The starting design is a helical minibinder of 75 residues that lays three helices against a helical face of its target, a bacterial transcriptional activator domain-containing protein from Deinococcus. All structures and binding effects described here are computed, not measured.

The target sequence, possibly a single domain of the protein, is: MRDADGVWATEERERLRRWVTQVALETMDGWYRTGQFEKCVSLAERLLPLDPLDEALHEFLIQATLETRGGAAAYQSYLNSAETFRREVDEVPLRLKALGEDLRKRPFN

The starting binder is: MLRLSRRAERLLRELAEETGLSPEELAEILLYFYRRNRDAYRRGRIRSREARALKRLFAALYEAYRRAARRRRRA

Structure prediction before any mutation:
């Protein structure tokens, strides 16, 4: 609900932001399942600066990059994601590690 | 671009500003959500406070979408 500022109350804004992120993830899942990989890449790239430790966003970005730009680009995307997690929380999530291993085993180039 | 009422357009722009998305991206995401959940909305089964608070925006987006679809069929 809006307050004295004429904008959403602080608590309401945070809830709405989290909810929109959740809706975006559902939308990307639908896009991915129907082969709309470019849309997944674009939206994930737009949302990651806002939620840099959201594992699902990183997974969508990496997997959709594989489908649009190939294994080398996807592996680089994984390395960028892994660096972010190492820097921010000193740990790379297990699902991302597994994805990186699968990408590394692919033929080069 | 969907044609929206002034009130719906303002609400969309405010939410886009809060989330860092463009109004077009946000409209697409919200429309996708509403289309998938329309039956639940009609039966009153949507439990999210956020989804309920945006009910009028969803309705406006959906109506604009339907008008655009009807125009395409007549062309």
């Amino acid at each position: 609900m809006r307050d004295a500022d004429g904008v959403w109350a602080t608590e309401e804004r945070e809830r709405l932001r989290r909810w929109v992120t959740q809706v975006a993830l559902e939308t990307m899942d639908g896009w991915y399942r129907t082969g709309q990989f470019e849309k997944c890449v674009s939206l994930a790239e737009r949302l990651l600066p806002l939620d840099p430790l959201d594992e699902a966003l990183h997974e969508f970005l990496i997997q959709a990059t594989l489908e649009t730009r190939g294994g080398a680009a996807a592996y680089q995307s994984y390395l960028n994601s892994a660096e972010t997690f190492r820097r921010e929380v000193d740990e790379v999530p297990l699902r991302l590690k597994a994805l990186g291993e699968d990408l590394r085993k692919r033929p080069f180039n | 671009m969907l044609r929206l009422s002034r009130r719906a357009e303002r609400l969309l722009r405010e939410l886009a500003e809060e989330t860092g998305l463009s109004p077009e991206e946000l409209a697409e995401i919200l429309l996708y959500f509403y289309r998938r959940n329309r039956d639940a909305y009609r039966r009153g089964r949507i439990r999210s406070r956020e989804a309920r608070a945006l009910k009028r925006l969803f309705a406006a987006l959906y109506e604009a979408y339907r008008r655009a679809a009807r125009r395409r069929r007549r062309a």

The middle of the interface is hydrophobic. Binder residues L30, F33, A51, L54 and F58 gather around target W19, while binder L15, T19 and L26 cover target V20. Around them, the binder's E14, E18, E25, E28 and E50 form salt bridges with the target's R2, R13, R46, K39 and R15, respectively. This design is the initial running best.

The first variant carries L15→F, I29→V and Y32→H. The original L15 touches target V20, I29 rests against target V23, A24 and L43, and Y32 lies on target T27. Predicted affinity falls steeply relative to the running best. No reliable bound arrangement emerges, so contacts cannot show which substitution, or which combination, is responsible.

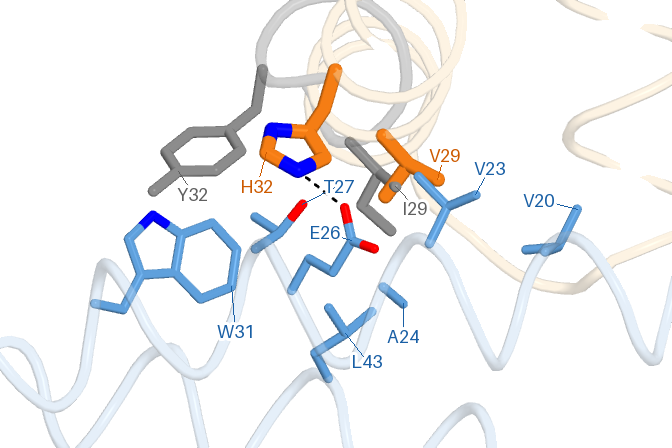
I29→V and Y32→H are shown near target V23, A24, T27 and L43, with old side chains gray, new ones orange and target residues blue. These views use one predicted model apiece and draw its polar contacts as dashes; the text goes by what most predictions agree on, which may be fewer bonds.

Next come E14→M, E25→Y and L30→D. The two glutamates pair with target R2 and R46, and L30 leans on target W19. This variant is predicted to associate far less readily than the running best. Its placement is uncertain, but removing salt bridges while setting a carboxylate beside a hydrophobic ring is plausibly costly.

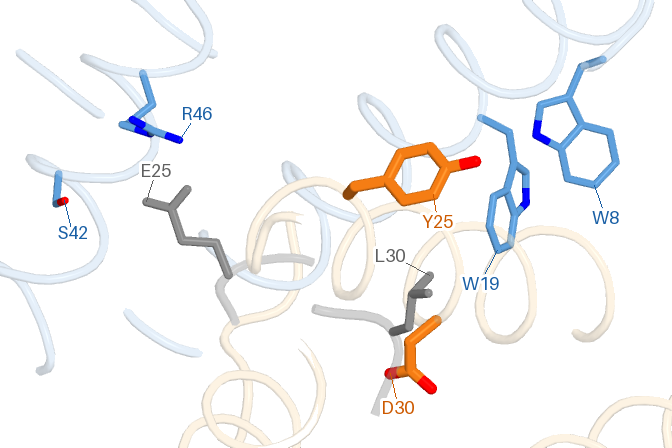
E25→Y and L30→D are overlaid on the earlier design's pose, near target W19, S42 and R46.

The substitutions E18→A, T19→W and E25→W replace residues that meet target R13 and R17, target V20, and target R46, respectively. Modelled binding is greatly reduced, and the binder has no well-defined position. Two large indoles may be hard to accommodate, and alanine cannot keep the charge pairing with target R13.

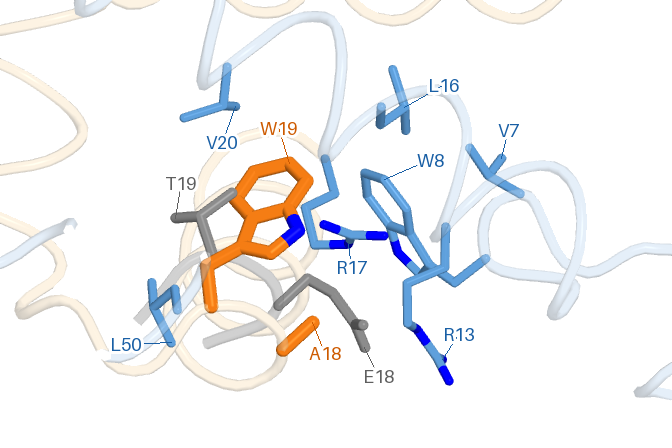
T19→W and E18→A appear with target R13, L16, R17 and V20.

Another variant combines G20→N, E25→W and F58→Y. Binder G20 makes a backbone hydrogen bond to target R46, E25 pairs with the same arginine, and F58 touches target W19. The predicted complex is much weaker, with no dependable geometry. The loop may need glycine's backbone freedom, or tryptophan may be too bulky at position 25; neither is tested alone.

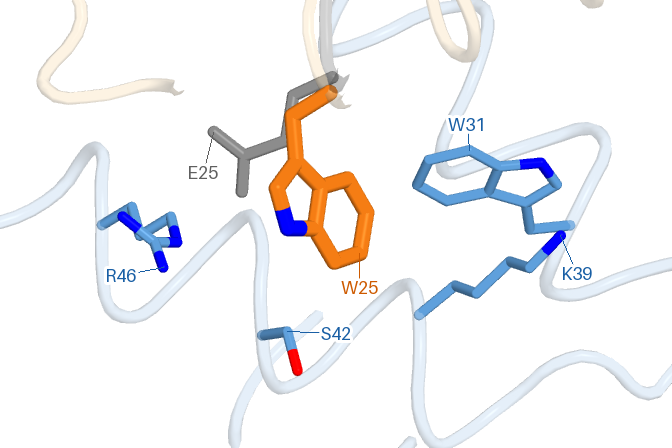
E25→W is shown with target W31, K39, S42 and R46.

With L15→F, L26→H and Y32→F, the changes fall on two leucines touching target V20 and the tyrosine over target T27. The target is expected to be engaged far less well than by the running best. No convincing complex is found. Burying a polar histidine in place of L26 is one possible cause.

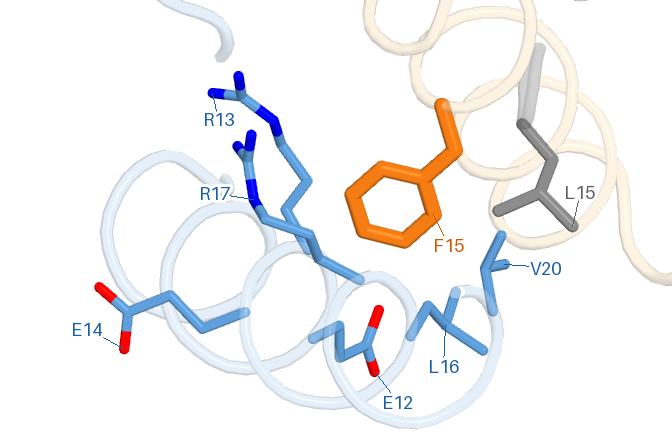
L15→F appears beside target R13, L16, R17 and V20.

The next set is T19→V, E25→Q and F33→Y. Binder T19 sits on target V20, E25 pairs with target R46, and F33 spans target W19 and V23. Computed affinity rises, and all three substitutions pass into the running best.

Binder V19 now reaches target L16 as well as V20, Q25 hydrogen-bonds to target S42 and touches L43, and Y33 keeps the contacts of the old ring. Elsewhere, binder L21 gains target R46, while binder F58 loses target W19. Valine exchanges threonine's hydroxyl for a methyl, which probably suits this nonpolar patch, although the credit cannot be divided.

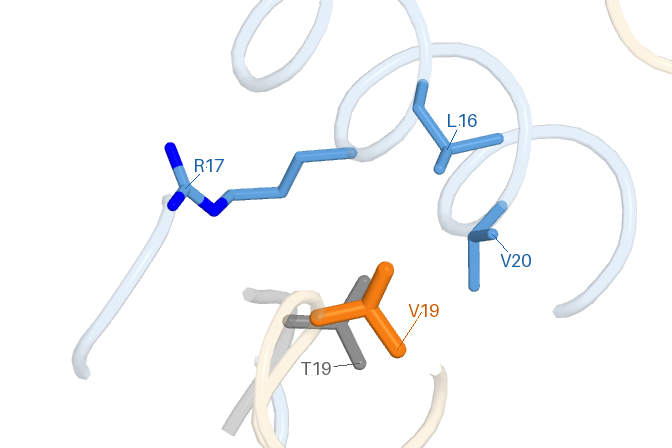
T19→V is shown with target L16, R17 and V20.

On this background come L11→E, L15→F and L54→Y. Here L11 has no persistent target contact, L15 touches target L16, and L54 touches target W19. The variant is predicted to associate more readily, and it becomes the running best.

Binder F15 covers both L16 and V20 of the target, Y54 lies on target L16, and E11 stays uninvolved. Binder E18 also gains a backbone hydrogen bond to target R17, binder R49 a salt bridge to target E12, and binder A51 a contact with target W19. Fuller aromatic cover of target L16 may help. F15 also appears in two rejected variants, so its companions or background seem to matter.

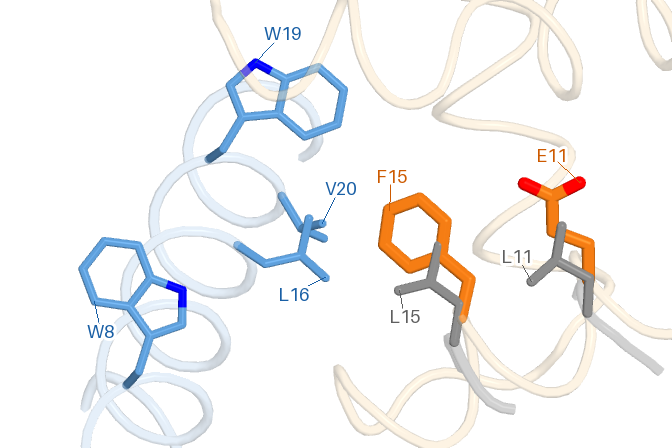
L15→F and L11→E appear with target W8, L16, W19 and V20.

The following variant has L30→R, Y32→M and R49→T. Binder L30 touches target W19, Y32 covers target E26 and T27, and R49 pairs with target E12 while lying near the like charge of target R15. Predicted binding is sharply reduced, and the binder cannot be placed with confidence. As with aspartate earlier, a charge at position 30 probably suits the neighbouring tryptophan poorly.

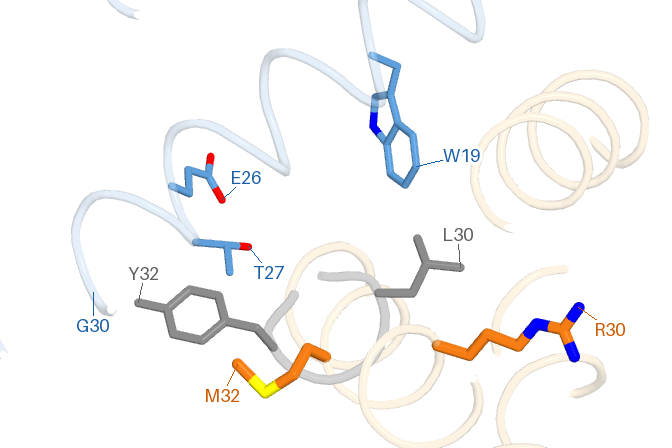
Y32→M and L30→R are overlaid on the earlier design's pose, near target W19, E26 and T27.

R35→K and A59→E alter two residues that make no lasting contact with the target. The modelled complex is tighter, and both substitutions are carried forward. Neither new side chain engages the target steadily, so the contacts do not explain the gain.

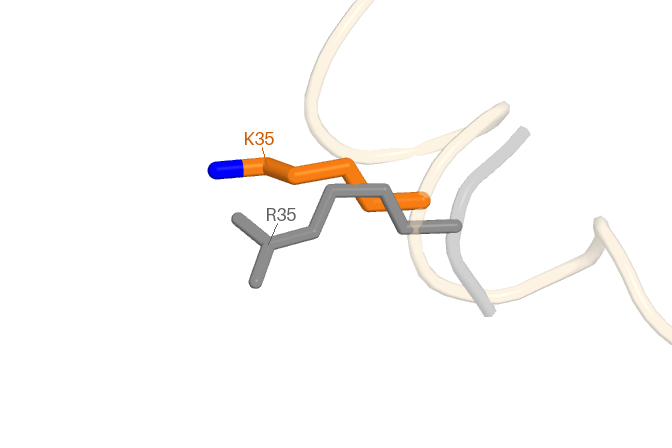
R35→K is shown, with no target residue near enough to draw.

Then come V19→L, Y33→I and R36→K. In the running best, V19 nestles among target L16, R17 and V20, Y33 lies across target W19 and V23, and R36 forms a salt bridge with target E26. Engagement of the target is predicted to be far poorer, without a settled binding mode. Shape may be the difficulty, since leucine is longer than valine and isoleucine lacks a flat ring.

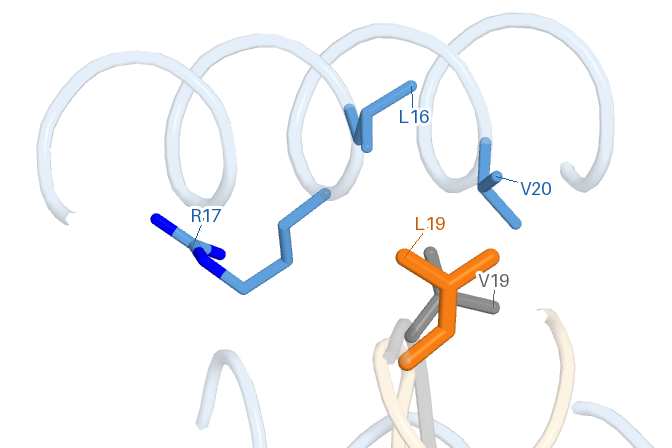
V19→L appears among target L16, R17 and V20.

In the L21→Q, Y32→F and R36→E variant, the outgoing leucine touches target L43, R46 and L47, the tyrosine touches target T27, and the arginine pairs with target E26. Predicted affinity drops far below that of the running best, and no trustworthy structure results. Glutamine may suit the leucine patch poorly, and E36 would be expected to repel target E26.

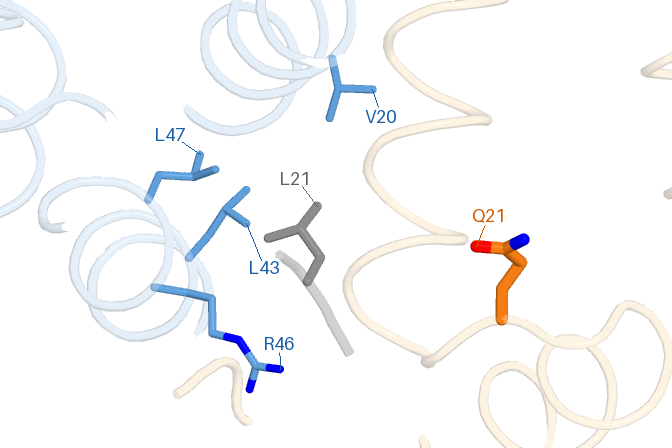
L21→Q is overlaid on the earlier design's pose, beside target L43, R46 and L47.

V19→I, Y33→I and R49→E change the valine against target L16, R17 and V20, the ring on target W19 and V23, and the arginine near target R15. The variant is computed to associate much less readily, and its position is unresolved. Any relief of charge repulsion at position 49 is apparently outweighed. Y33→I recurs here, but again with a larger residue at 19, so their effects cannot be separated.

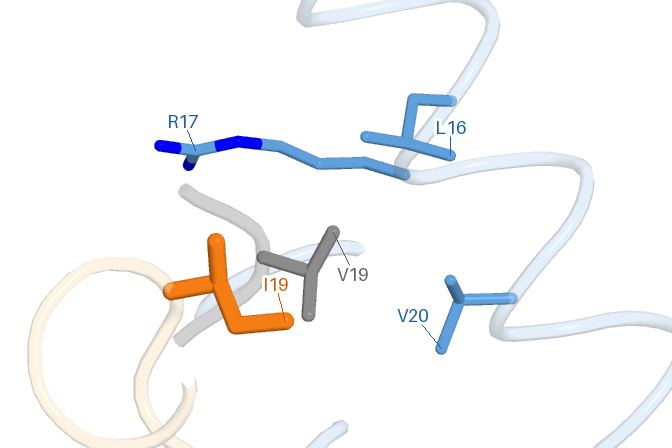
V19→I is shown with target L16, R17 and V20.

Within the binder's second helix, Q25→Y, E28→D and I29→Y are made together. Q25 hydrogen-bonds to target S42, E28 touches target W31 and pairs with K39, and I29 rests on target A24 and T27. Modelled binding is greatly diminished, leaving no reliable contacts to inspect. Two tyrosines may crowd the facing helices, and the shorter aspartate may fall short of the lysine.

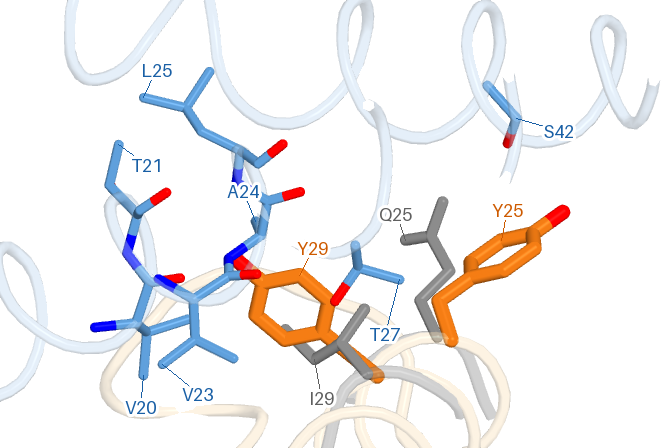
I29→Y and Q25→Y are overlaid on the earlier design's pose, near target V23, A24, T27 and S42.

The pair L21→W and Y32→H replaces the loop leucine on target L43, R46 and L47 and the tyrosine on target T27. The predicted complex is weaker, and the running best stands.

Binder W21 contacts target V20, A24 and L47, and H32 contacts target T27 and W31. Further packing appears elsewhere, but binder G20 and Q25 lose their hydrogen bonds to target R46 and S42, and binder E28 loses its salt bridge to target K39. The new rings may shift the binder enough to trade directional polar bonds for less useful packing.

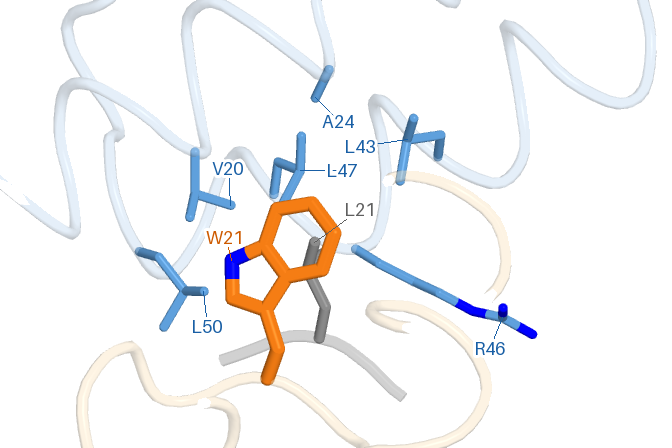
L21→W appears with target V20, A24, L43, R46 and L47.

Next are V19→L, R36→L and A51→V. Binder V19 touches target L16, R17 and V20, R36 pairs with target E26, and A51 sits against target W19. The target is expected to be held far less well, and no clear docking arrangement is found. Likely contributors are the missing salt bridge and extra bulk at two close-packed positions.

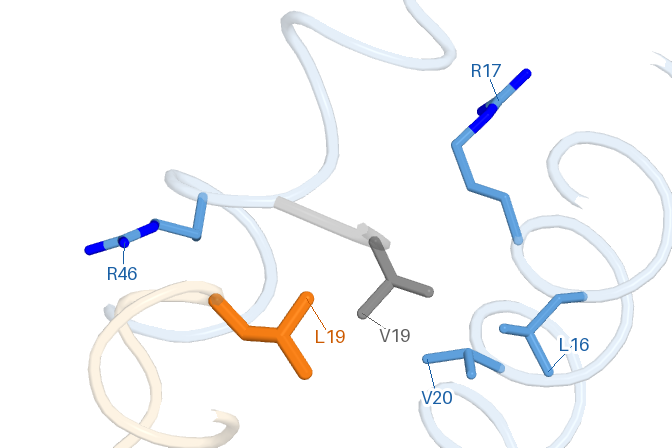
V19→L is overlaid on the earlier design's pose, among target L16, R17 and V20.

F15→L, E18→Y and Y33→L replace the ring on target L16 and V20, the glutamate paired with target R13, and the ring on target W19 and V23. Computed affinity falls a long way, and the bound geometry is uncertain. The result fits earlier losses when binder E18 or the ring at 33 is removed, though neither change is isolated.

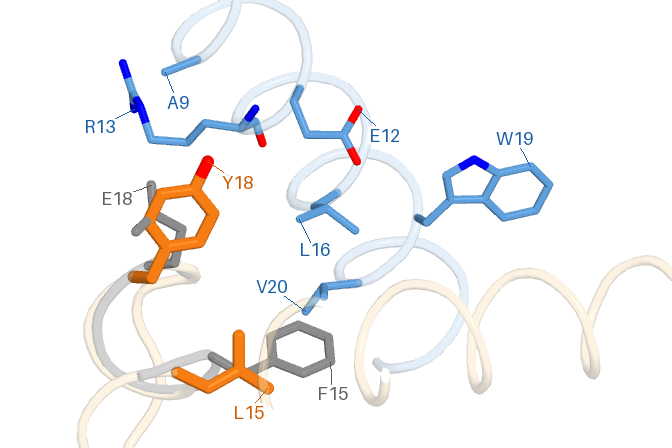
E18→Y and F15→L are shown with target R13, L16, W19 and V20.

A further variant carries S22→L, I29→V and A53→R. Binder S22 only grazes target R46, I29 lies on target A24 and T27, and A53 has no regular partner on the target. It is predicted to associate more readily than the running best, and all three substitutions are kept.

Binder L22 now rests against target R46, V29 touches target V23, A24, T27 and L43, and R53 makes no sustained contact. Leucine may cover the arginine's aliphatic stem, while valine may let the helix seat more evenly. Since V29 also belongs to the rejected first variant, any benefit from it may depend on context or be easily outweighed.

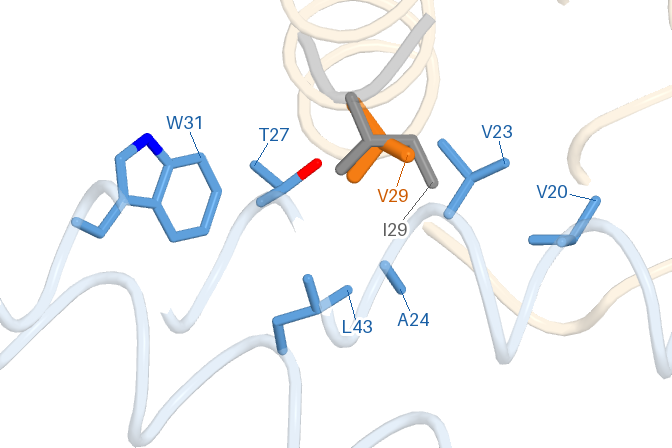
I29→V appears with target V23, A24, T27 and L43.

This last variant is the best overall, with a confidently modelled interface and far better predicted binding than the start. It carries L11→E, L15→F, T19→V, S22→L, E25→Q, I29→V, F33→Y, R35→K, A53→R, L54→Y and A59→E.

Its sequence is: MLRLSRRAERELREFAEEVGLLPEQLAEVLLYYYKRNRDAYRRGRIRSREARRYKRLFEALYEAYRRAARRRRRA

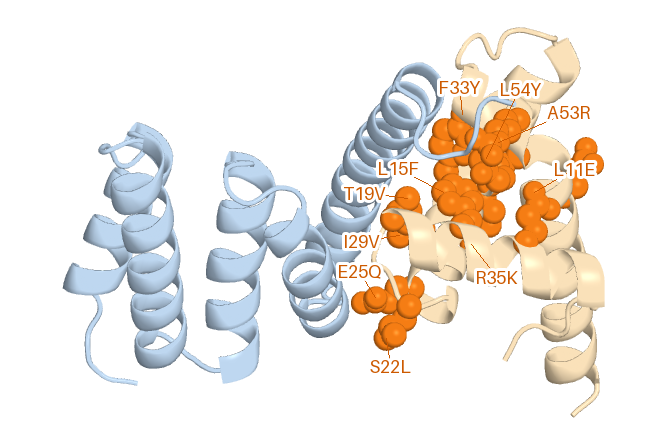
The final complex is shown with the target pale blue, the binder pale orange and side chains that differ from the start as orange spheres.

Because the substitutions come in groups, preferences at single positions remain inferences. The predictions favor close hydrophobic cover of target L16, W19, V20 and V23, supplied by binder aromatics at 15, 33, 54 and 58, valines at 19 and 29, leucine at 30 and alanine at 51. Against target L43, R46 and L47, they favor a binder loop with glycine at 20 and leucines at 21 and 22.

Around this core they favor matched polar partners: binder glutamates at 18, 28 and 50 for target R13 and R17, K39, and R15, respectively; binder R36 for target E26; and hydrogen bonds from binder Q25 and S48 to target S42 and W19. They disfavor combinations that put charge at binder position 30, remove the ring at 33, exceed valine's size at 19, or place large aromatics at 21, 25 or 29. Every variant that replaces binder E18, Y32 or R36 is also predicted to bind less well.